Reshaping a minibinder against a Nocardia nuclear transport factor 2 family protein

The starting design is a 66-residue minibinder that meets its target, a nuclear transport factor 2 family protein from Nocardia, mainly through three helices and a short C-terminal tail.

Starting design: MRFEVEQFRDEKGDIRFRIYDRKTGKSKELSAKELMQSDDFSDILKDALENGNKSLYYKLISLIFG

Target: MTIAHPDSTAAELEVRDLLGRCALCADEGHAEEYRNFYSEDAVWETGDTRQAGIAELVAAAVERRRTGVSGPGSHTRHVITTLAVTIDGPKAQAVSYLQFYRNTHATPVLALIMRYSDELCRGDDGWKITHRRITPG

Co-folded model of the target and the binder:
Amino acid sequence: MTIAHPDSTAAELEVRDLLGRCALCADEGHAEEYRNFYSEDAVWETGDTRQAGIAELVAAAVERRRTGVSGPGSHTRHVITTLAVTIDGPKAQAVSYLQFYRNTHATPVLALIMRYSDELCRGDDGWKITHRRITPG
Amino acid sequence: MRFEVEQFRDEKGDIRFRIYDRKTGKSKELSAKELMQSDDFSDILKDALENGNKSLYYKLISLIFG
Repeated sequence: MTIAHPDSTAAELEVRDLLGRCALCADEGHAEEYRNFYSEDAVWETGDTRQAGIAELVAAAVERRRTGVSGPGSHTRHVITTLAVTIDGPKAQAVSYLQFYRNTHATPVLALIMRYSDELCRGDDGWKITHRRITPG
Repeated sequence: MRFEVEQFRDEKGDIRFRIYDRKTGKSKELSAKELMQSDDFSDILKDALENGNKSLYYKLISLIFG
């Protein structure tokens, strides 16, 4: 019975932890660390804008650090909350709200709320995001 | 519609925004960081979404988030 199986329970915890660590990486990590959270062929999209494959995701993360819109030293935070995870064997789906804060070194300002719709897959190296869609929160 | 927003690339290839505020009659030219940090950012996003300018809304989102 899959629900009674330790792997099913552990899988949910692992996915929840992965999503939290991904948000921490967006705030504090080097852009190359995105490889720890997204599969090689992952798709990140919002509206008609699409980043396809880990190289594009890393390049976009590099650009955000260069311009200072987010990432280390930007005084912004990705706060993931209202998280629901569904496990289906080696695949998972997650929905969550992202609260994005600016000016976190002083009086923080909630700049916007976004909704993440995620698909994930477990490989030999653990769980990875394979598709992330971002819509208004 | 309160805000008119034009996206363009400067001489260095960086994306910038010219923003005309119909309420005040004033224009600003901002980088993506300056726009996100401005007091008007949330109102600009809300105005874009409410007036059917989904292209602008999602473009701004894509420049700021991973």

The binder's Met36, Phe41, Leu45, Ile61 and Phe65 cover a largely nonpolar target surface that includes Val69, Phe100, Ala111, Leu112 and Met114. Binder Asp14 and Asp39 form salt bridges with target Arg66 and Arg102, respectively.

All structures and outcomes here are computed rather than measured, with each effect drawn from a comparison of predicted interfaces. Every replacement is made in the working design, the best binder so far, and judged against it.

Do p.Met36Leu, p.Ser38Met and p.Ser62Ala together strengthen binding to the target?

Result: Yes, stronger binding is predicted, and this becomes the working design. In helix 1, Leu36 stays against target Val69 and Phe100, gives up methionine's packing with Thr76 and Arg102, and adds a backbone hydrogen bond to that arginine. Loop residue 38 keeps its own backbone bond to it. In helix 3, Ala62 remains beside target Trp44 and Thr49 and gains a backbone bond to Arg64. The new bonds may help, but no single replacement can take the credit.

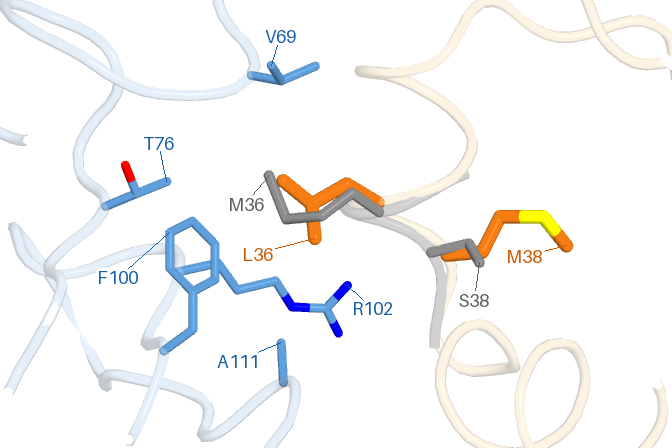
Binder p.Met36Leu and p.Ser38Met near target Val69, Phe100 and Arg102, with old side chains gray, new ones orange and target residues blue. The close-ups each come from a single predicted structure, whose polar contacts are dashed; the text follows the consensus of the predictions, so the two can differ.

Does binding get worse or better with p.Leu36Trp?

Result: Much worse, the prediction says. Tryptophan reaches further, adding target Thr76 and Ala111 and a hydrogen bond to the Val69 backbone, but binder Phe41 and Ser42 lose their hold on Ala111. The large ring seems to make its contacts at the expense of helix 2.

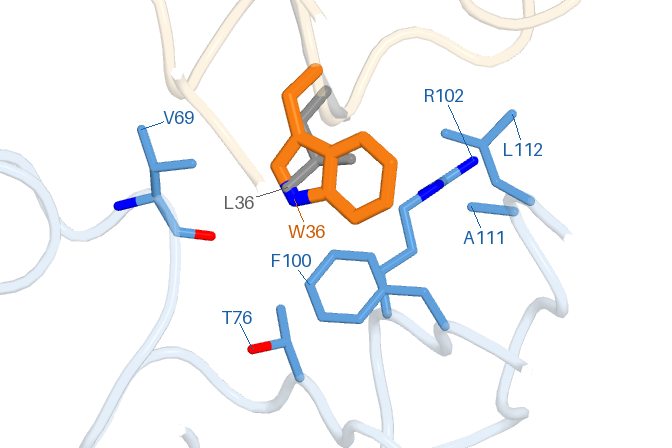
p.Leu36Trp with target Val69, Thr76, Phe100 and Ala111.

Is p.Ile64Met worth making?

Result: Not for binding; little change is expected, so Ile64 stays. At the end of helix 3, isoleucine touches target Val69 and Phe100, while methionine keeps only Val69. Either nonpolar side chain appears adequate.

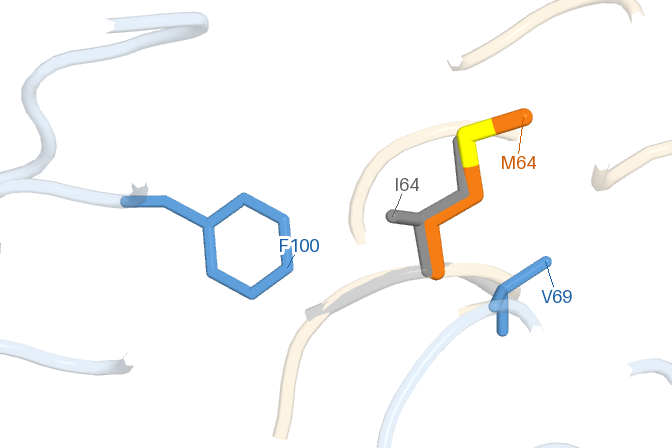
p.Ile64Met with target Val69 and Phe100.

Does p.Phe65Lys strengthen binding?

Result: No, predicted binding gets far weaker. This tail residue leaves target Phe100 and Leu112 for Trp44, Gln51 and Arg64. It finds hydrogen bonds there, but they probably cannot repay the loss of nonpolar contact and the placing of a positive charge beside arginine.

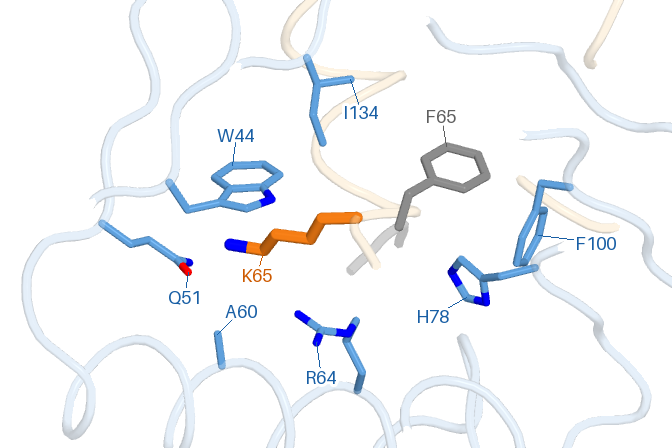
p.Phe65Lys with target Trp44, Gln51, Arg64 and Phe100.

Is binding worse or better with p.Gln37Met?

Result: Most likely neither, by the prediction, and Gln37 stays. This helix 1 position trades a backbone hydrogen bond to target Arg102 for packing against the same residue, apparently an even exchange.

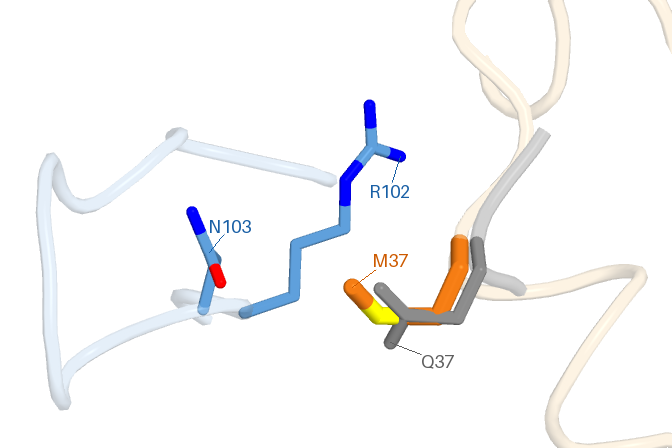
p.Gln37Met with target Arg102 and Asn103.

Consider p.Gly66Trp. Is it worth it?

Result: Probably not; binding is predicted to fall sharply. Glycine, the binder's last residue, makes backbone hydrogen bonds to target Tyr34 and His78. Tryptophan abandons them and lies against target Trp44 and Arg64, suggesting that it cannot fit where glycine sits.

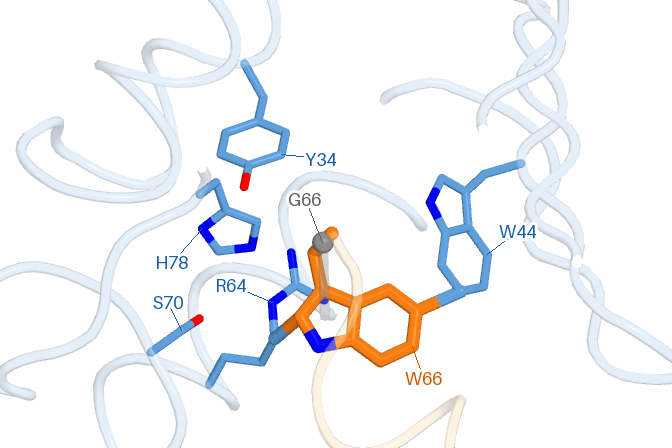
p.Gly66Trp with target Tyr34, Trp44, Arg64 and His78.

Does p.Leu63Trp make the binder hold more tightly?

Result: No, modelled binding is much weaker. Leu63, in helix 3, only grazes target Arg64 and Val69. Tryptophan rests against target Glu63, and binder Leu36 loses touch with Val69. These modest shifts do not explain so large a drop.

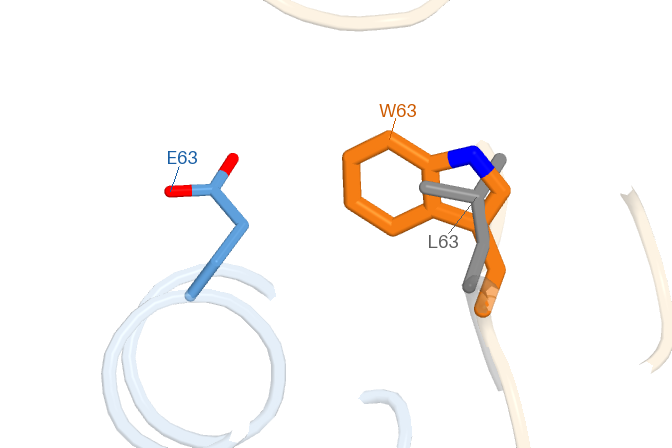
p.Leu63Trp with target Glu63.

Which way does binding move with p.Leu36Asn?

Result: It is predicted to get much worse. Leucine lies against target Val69 and Phe100, whereas the asparagine design cannot be placed reliably on the target. A small polar amide is presumably a poor partner for that nonpolar patch.

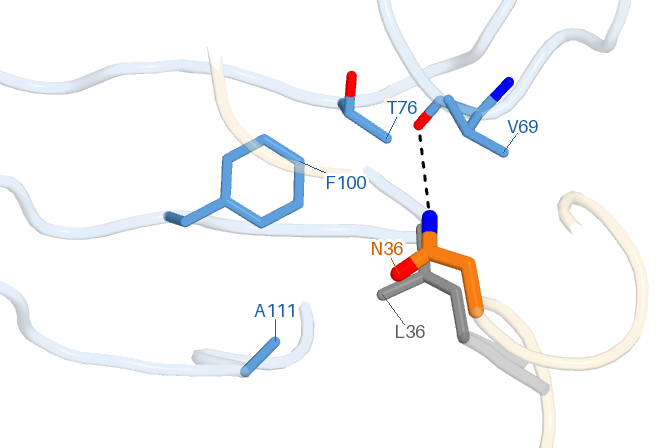
p.Leu36Asn with target Val69, Thr76 and Phe100.

Would p.Leu45Phe be worthwhile?

Result: Probably not; a large loss of binding is predicted. Both side chains reach from helix 2 to target Leu112, but with phenylalanine, binder Ser42 loses its hydrogen bond to the backbone of target Ala111. The rigid ring may nudge the helix out of place, outweighing new contacts in the tail.

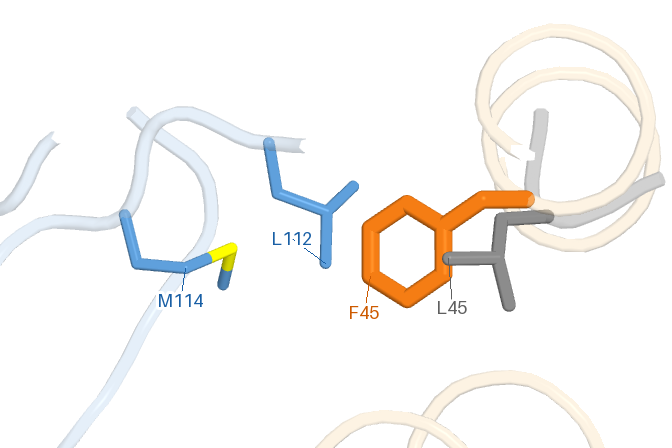
p.Leu45Phe with target Leu112 and Met114.

Does p.Leu45Met strengthen binding?

Result: Yes, predicted binding improves, and Met45 joins the working design. It still meets target Leu112. Elsewhere, target Val69 gains contact with binder Lys33 while losing Leu36, and binder Ile64 makes a backbone hydrogen bond to target Ser70. A flexible, unbranched chain may let the interface settle better than leucine or phenylalanine does.

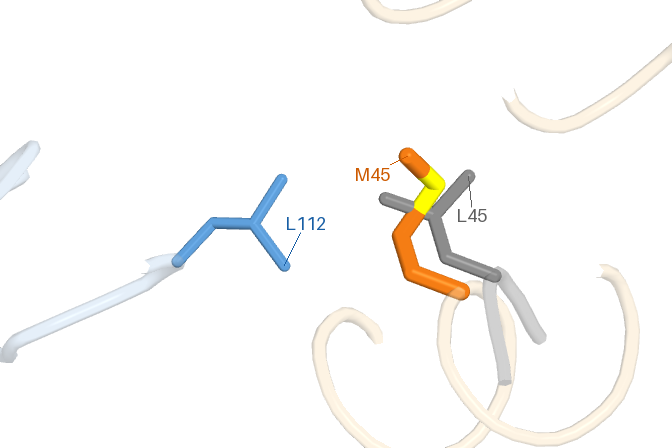
p.Leu45Met with target Leu112.

Does binding get worse or better with p.Gly66Tyr?

Result: Worse, the prediction says. Tyrosine nestles among target Cys22, Ala26, Tyr34, Tyr38 and His78 and makes a backbone hydrogen bond to Tyr116. However, glycine's bonds to Tyr34 and His78 disappear, and binder Ile64 loses target Val69 and Ser70. The added packing seems worth less than the arrangement it displaces.

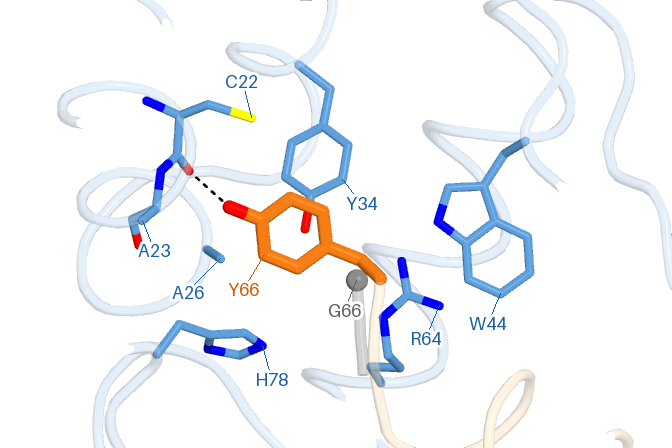
p.Gly66Tyr with target Cys22, Ala26, Tyr34 and His78.

Is p.Gly66Leu worth making?

Result: Probably not; binding is predicted to fall. Like tryptophan, leucine moves to target Trp44 and Arg64 and forfeits the bonds to Tyr34 and His78. It gains a backbone bond to Arg64, but binder Ala62 loses one. Even a medium side chain appears to redirect the tail.

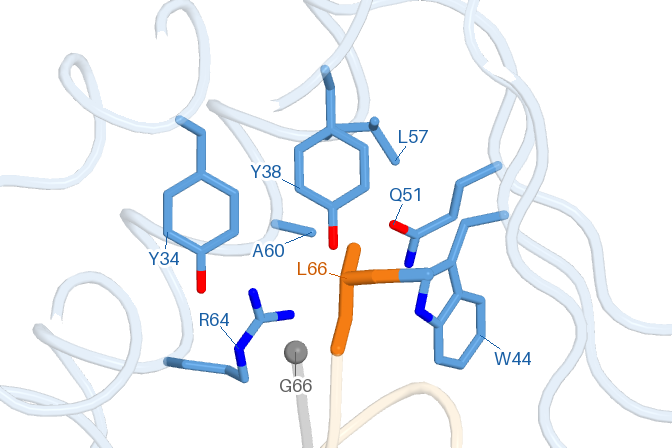
p.Gly66Leu with target Tyr34, Trp44 and Arg64.

Do p.Asp14Glu, p.Ala62Asp and p.Gly66Thr together strengthen binding?

Result: No, weaker binding is predicted. In strand 2, Glu14 behaves like aspartate, pairing with target Arg66 near the like-charged Glu63. Asp62 keeps alanine's contacts and adds a hydrogen bond to target Gln51. Thr66 touches target Ala26 and bonds to Tyr34, Arg64 and Tyr116, but loses His78. A cost from replacing glycine would match the earlier designs, though the effects cannot be separated here.

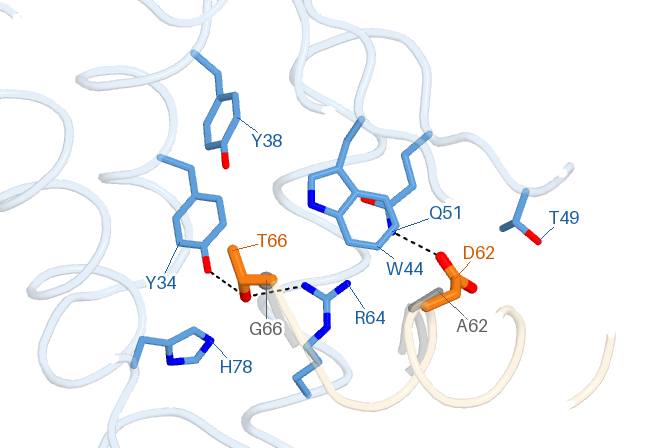
p.Gly66Thr and p.Ala62Asp with target Tyr34, Gln51, Arg64 and His78.

Is binding worse or better with p.Phe65Ile?

Result: Better, by the prediction, and Ile65 enters the working design. It keeps target Phe100, Leu112 and a backbone hydrogen bond to Arg64, while exchanging Met114 for Leu98. Binder Phe41 and Ile61 now also reach target Leu112. A smaller nonpolar side chain may allow its neighbours to close around that leucine.

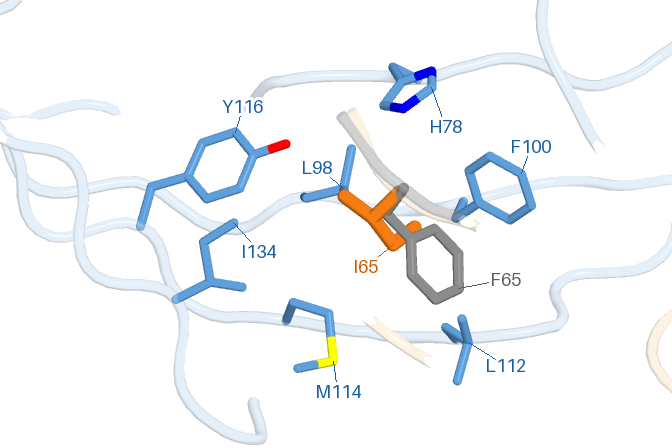
p.Phe65Ile with target Leu98, Phe100, Leu112 and Met114.

Consider p.Ile65Leu. Is it worth it?

Result: Not for binding, which is expected to stay about level, so Ile65 remains. Leucine meets the same target Leu98, Phe100 and Leu112, although binder Ala62 loses its backbone bond to target Arg64. Where the side chain branches seems to matter little.

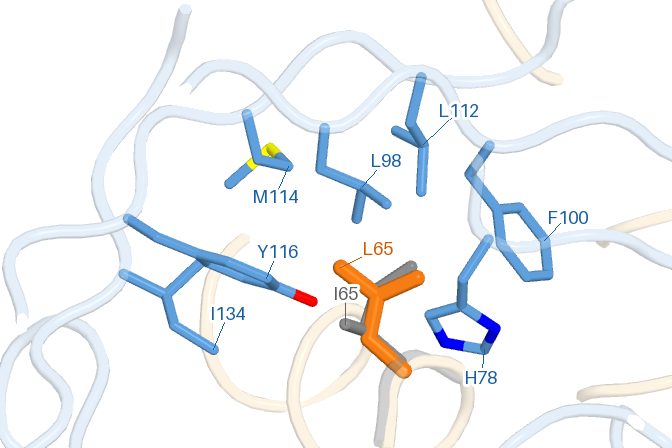
p.Ile65Leu with target Leu98, Phe100 and Leu112.

Do p.Leu36Tyr, p.Leu49Lys and p.Ile61Phe together strengthen binding?

Result: No, predicted binding is far weaker, and no trustworthy arrangement of the complex emerges. Beforehand, Leu36 touches target Phe100, Leu49 touches target Pro136, and Ile61 touches target Thr46, Leu112 and Met114. Adding bulk or charge plausibly disturbs nonpolar contacts on all three helices, but the blame cannot be divided.

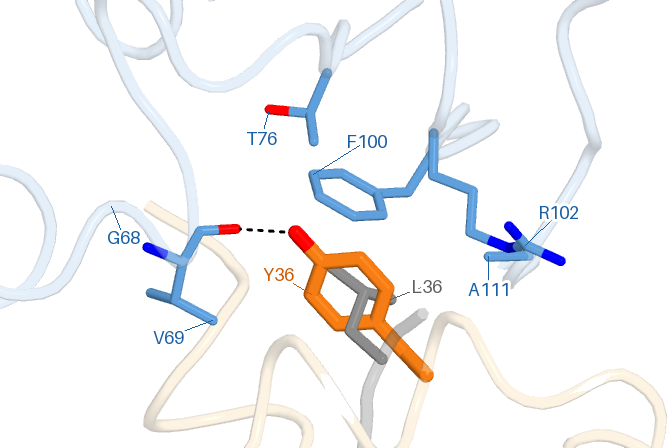
p.Leu36Tyr with target Val69, Phe100 and Arg102.

Which way does binding move with p.Phe41Leu, p.Leu63Tyr and p.Ile65Leu?

Result: It is predicted to get much worse. In helix 2, Leu41 fails to keep phenylalanine's contact with target Ala111 and Leu112, and binder Met45 loses Leu112 too. Tyr63 engages target Glu63 and Val69 and hydrogen-bonds to Thr67, while Leu65 adds target Met114. Since p.Ile65Leu alone is about neutral, suspicion falls on position 41, position 63 or both.

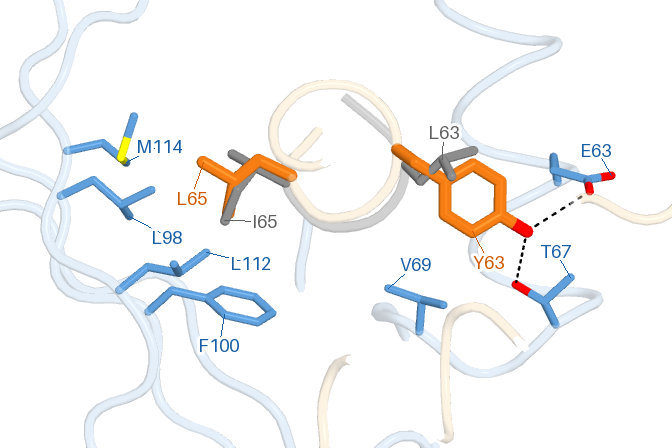
p.Ile65Leu and p.Leu63Tyr with target Glu63, Thr67, Phe100 and Leu112.

Would p.Ile65Tyr be worthwhile?

Result: Probably not; a steep fall in binding is predicted. Tyrosine keeps target Phe100 and Leu112 but loses Leu98, and binder Gly66 loses its bond to target Tyr34. Because phenylalanine is tolerated in earlier designs, the likely trouble is the added hydroxyl, which brings length and polarity to a nonpolar site.

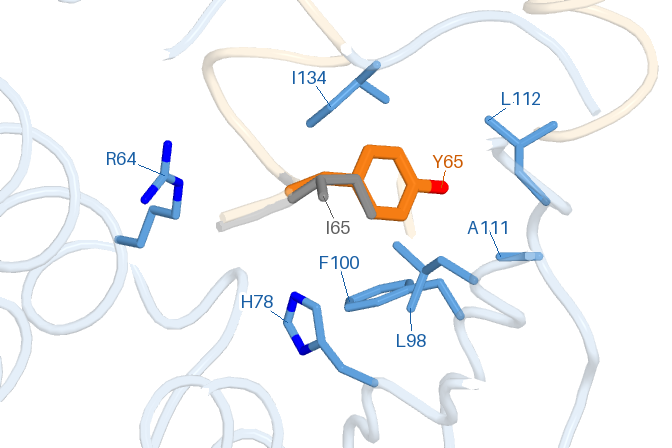
p.Ile65Tyr with target Leu98, Phe100 and Leu112.

Does p.Gln37Glu strengthen binding?

Result: No, predicted binding stays about the same, and Gln37 is kept. Glutamate might be expected to pair with target Arg102, but like glutamine in the working design it only brushes that residue, and no salt bridge forms.

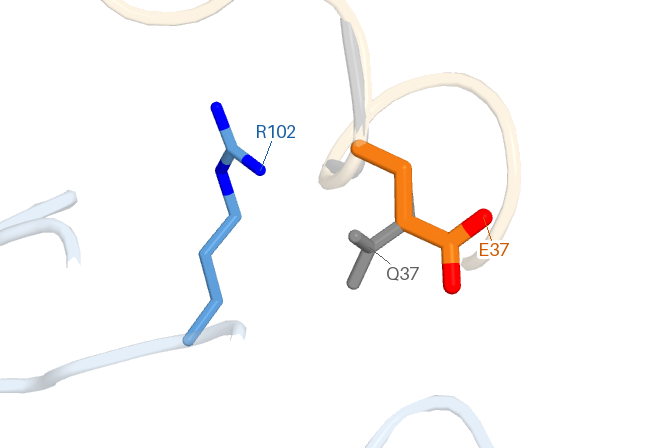
p.Gln37Glu with target Arg102.

The best design overall carries p.Met36Leu, p.Ser38Met, p.Leu45Met, p.Ser62Ala and p.Phe65Ile. Its interface is modelled with confidence, and it is predicted to bind far better than the starting design.

Final design: MRFEVEQFRDEKGDIRFRIYDRKTGKSKELSAKELLQMDDFSDIMKDALENGNKSLYYKLIALIIG

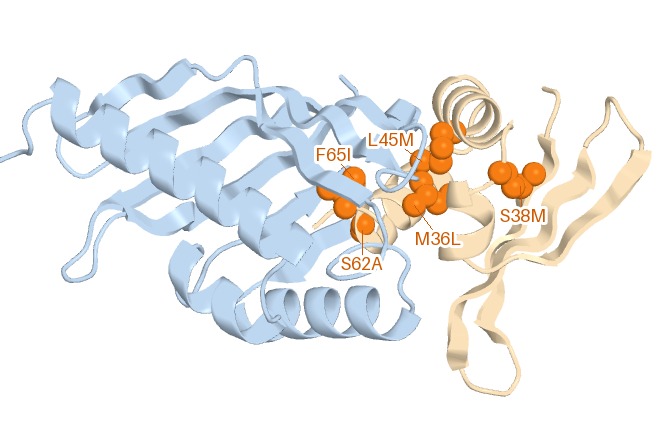
The whole final complex, with the target pale blue, the binder pale orange and side chains that differ from the start as orange spheres.

Against this target, the predictions favor well-fitted nonpolar side chains over the strand residues Leu98, Phe100, Leu112 and Met114. On the binder, that means isoleucine or leucine at 65, methionine at 45 and a medium nonpolar residue such as leucine at 36. Binder Phe41 and Ile61 complete this cluster, and Leu49, Tyr57 and Tyr58 cover target Pro136, though none of these is tested alone.

The predictions also favor keeping the backbone hydrogen bonds around that cluster, especially those from binder Gly66 to target Tyr34 and His78, along with those to target Arg64, Arg102 and Ala111. Binder positions 37 and 64 tolerate the replacements tried, without gain. What the predictions disfavor is a large ring at 36, 45 or 63, a polar or charged group at 36 or 65, and every side chain tried at 66, even when it brings new contacts.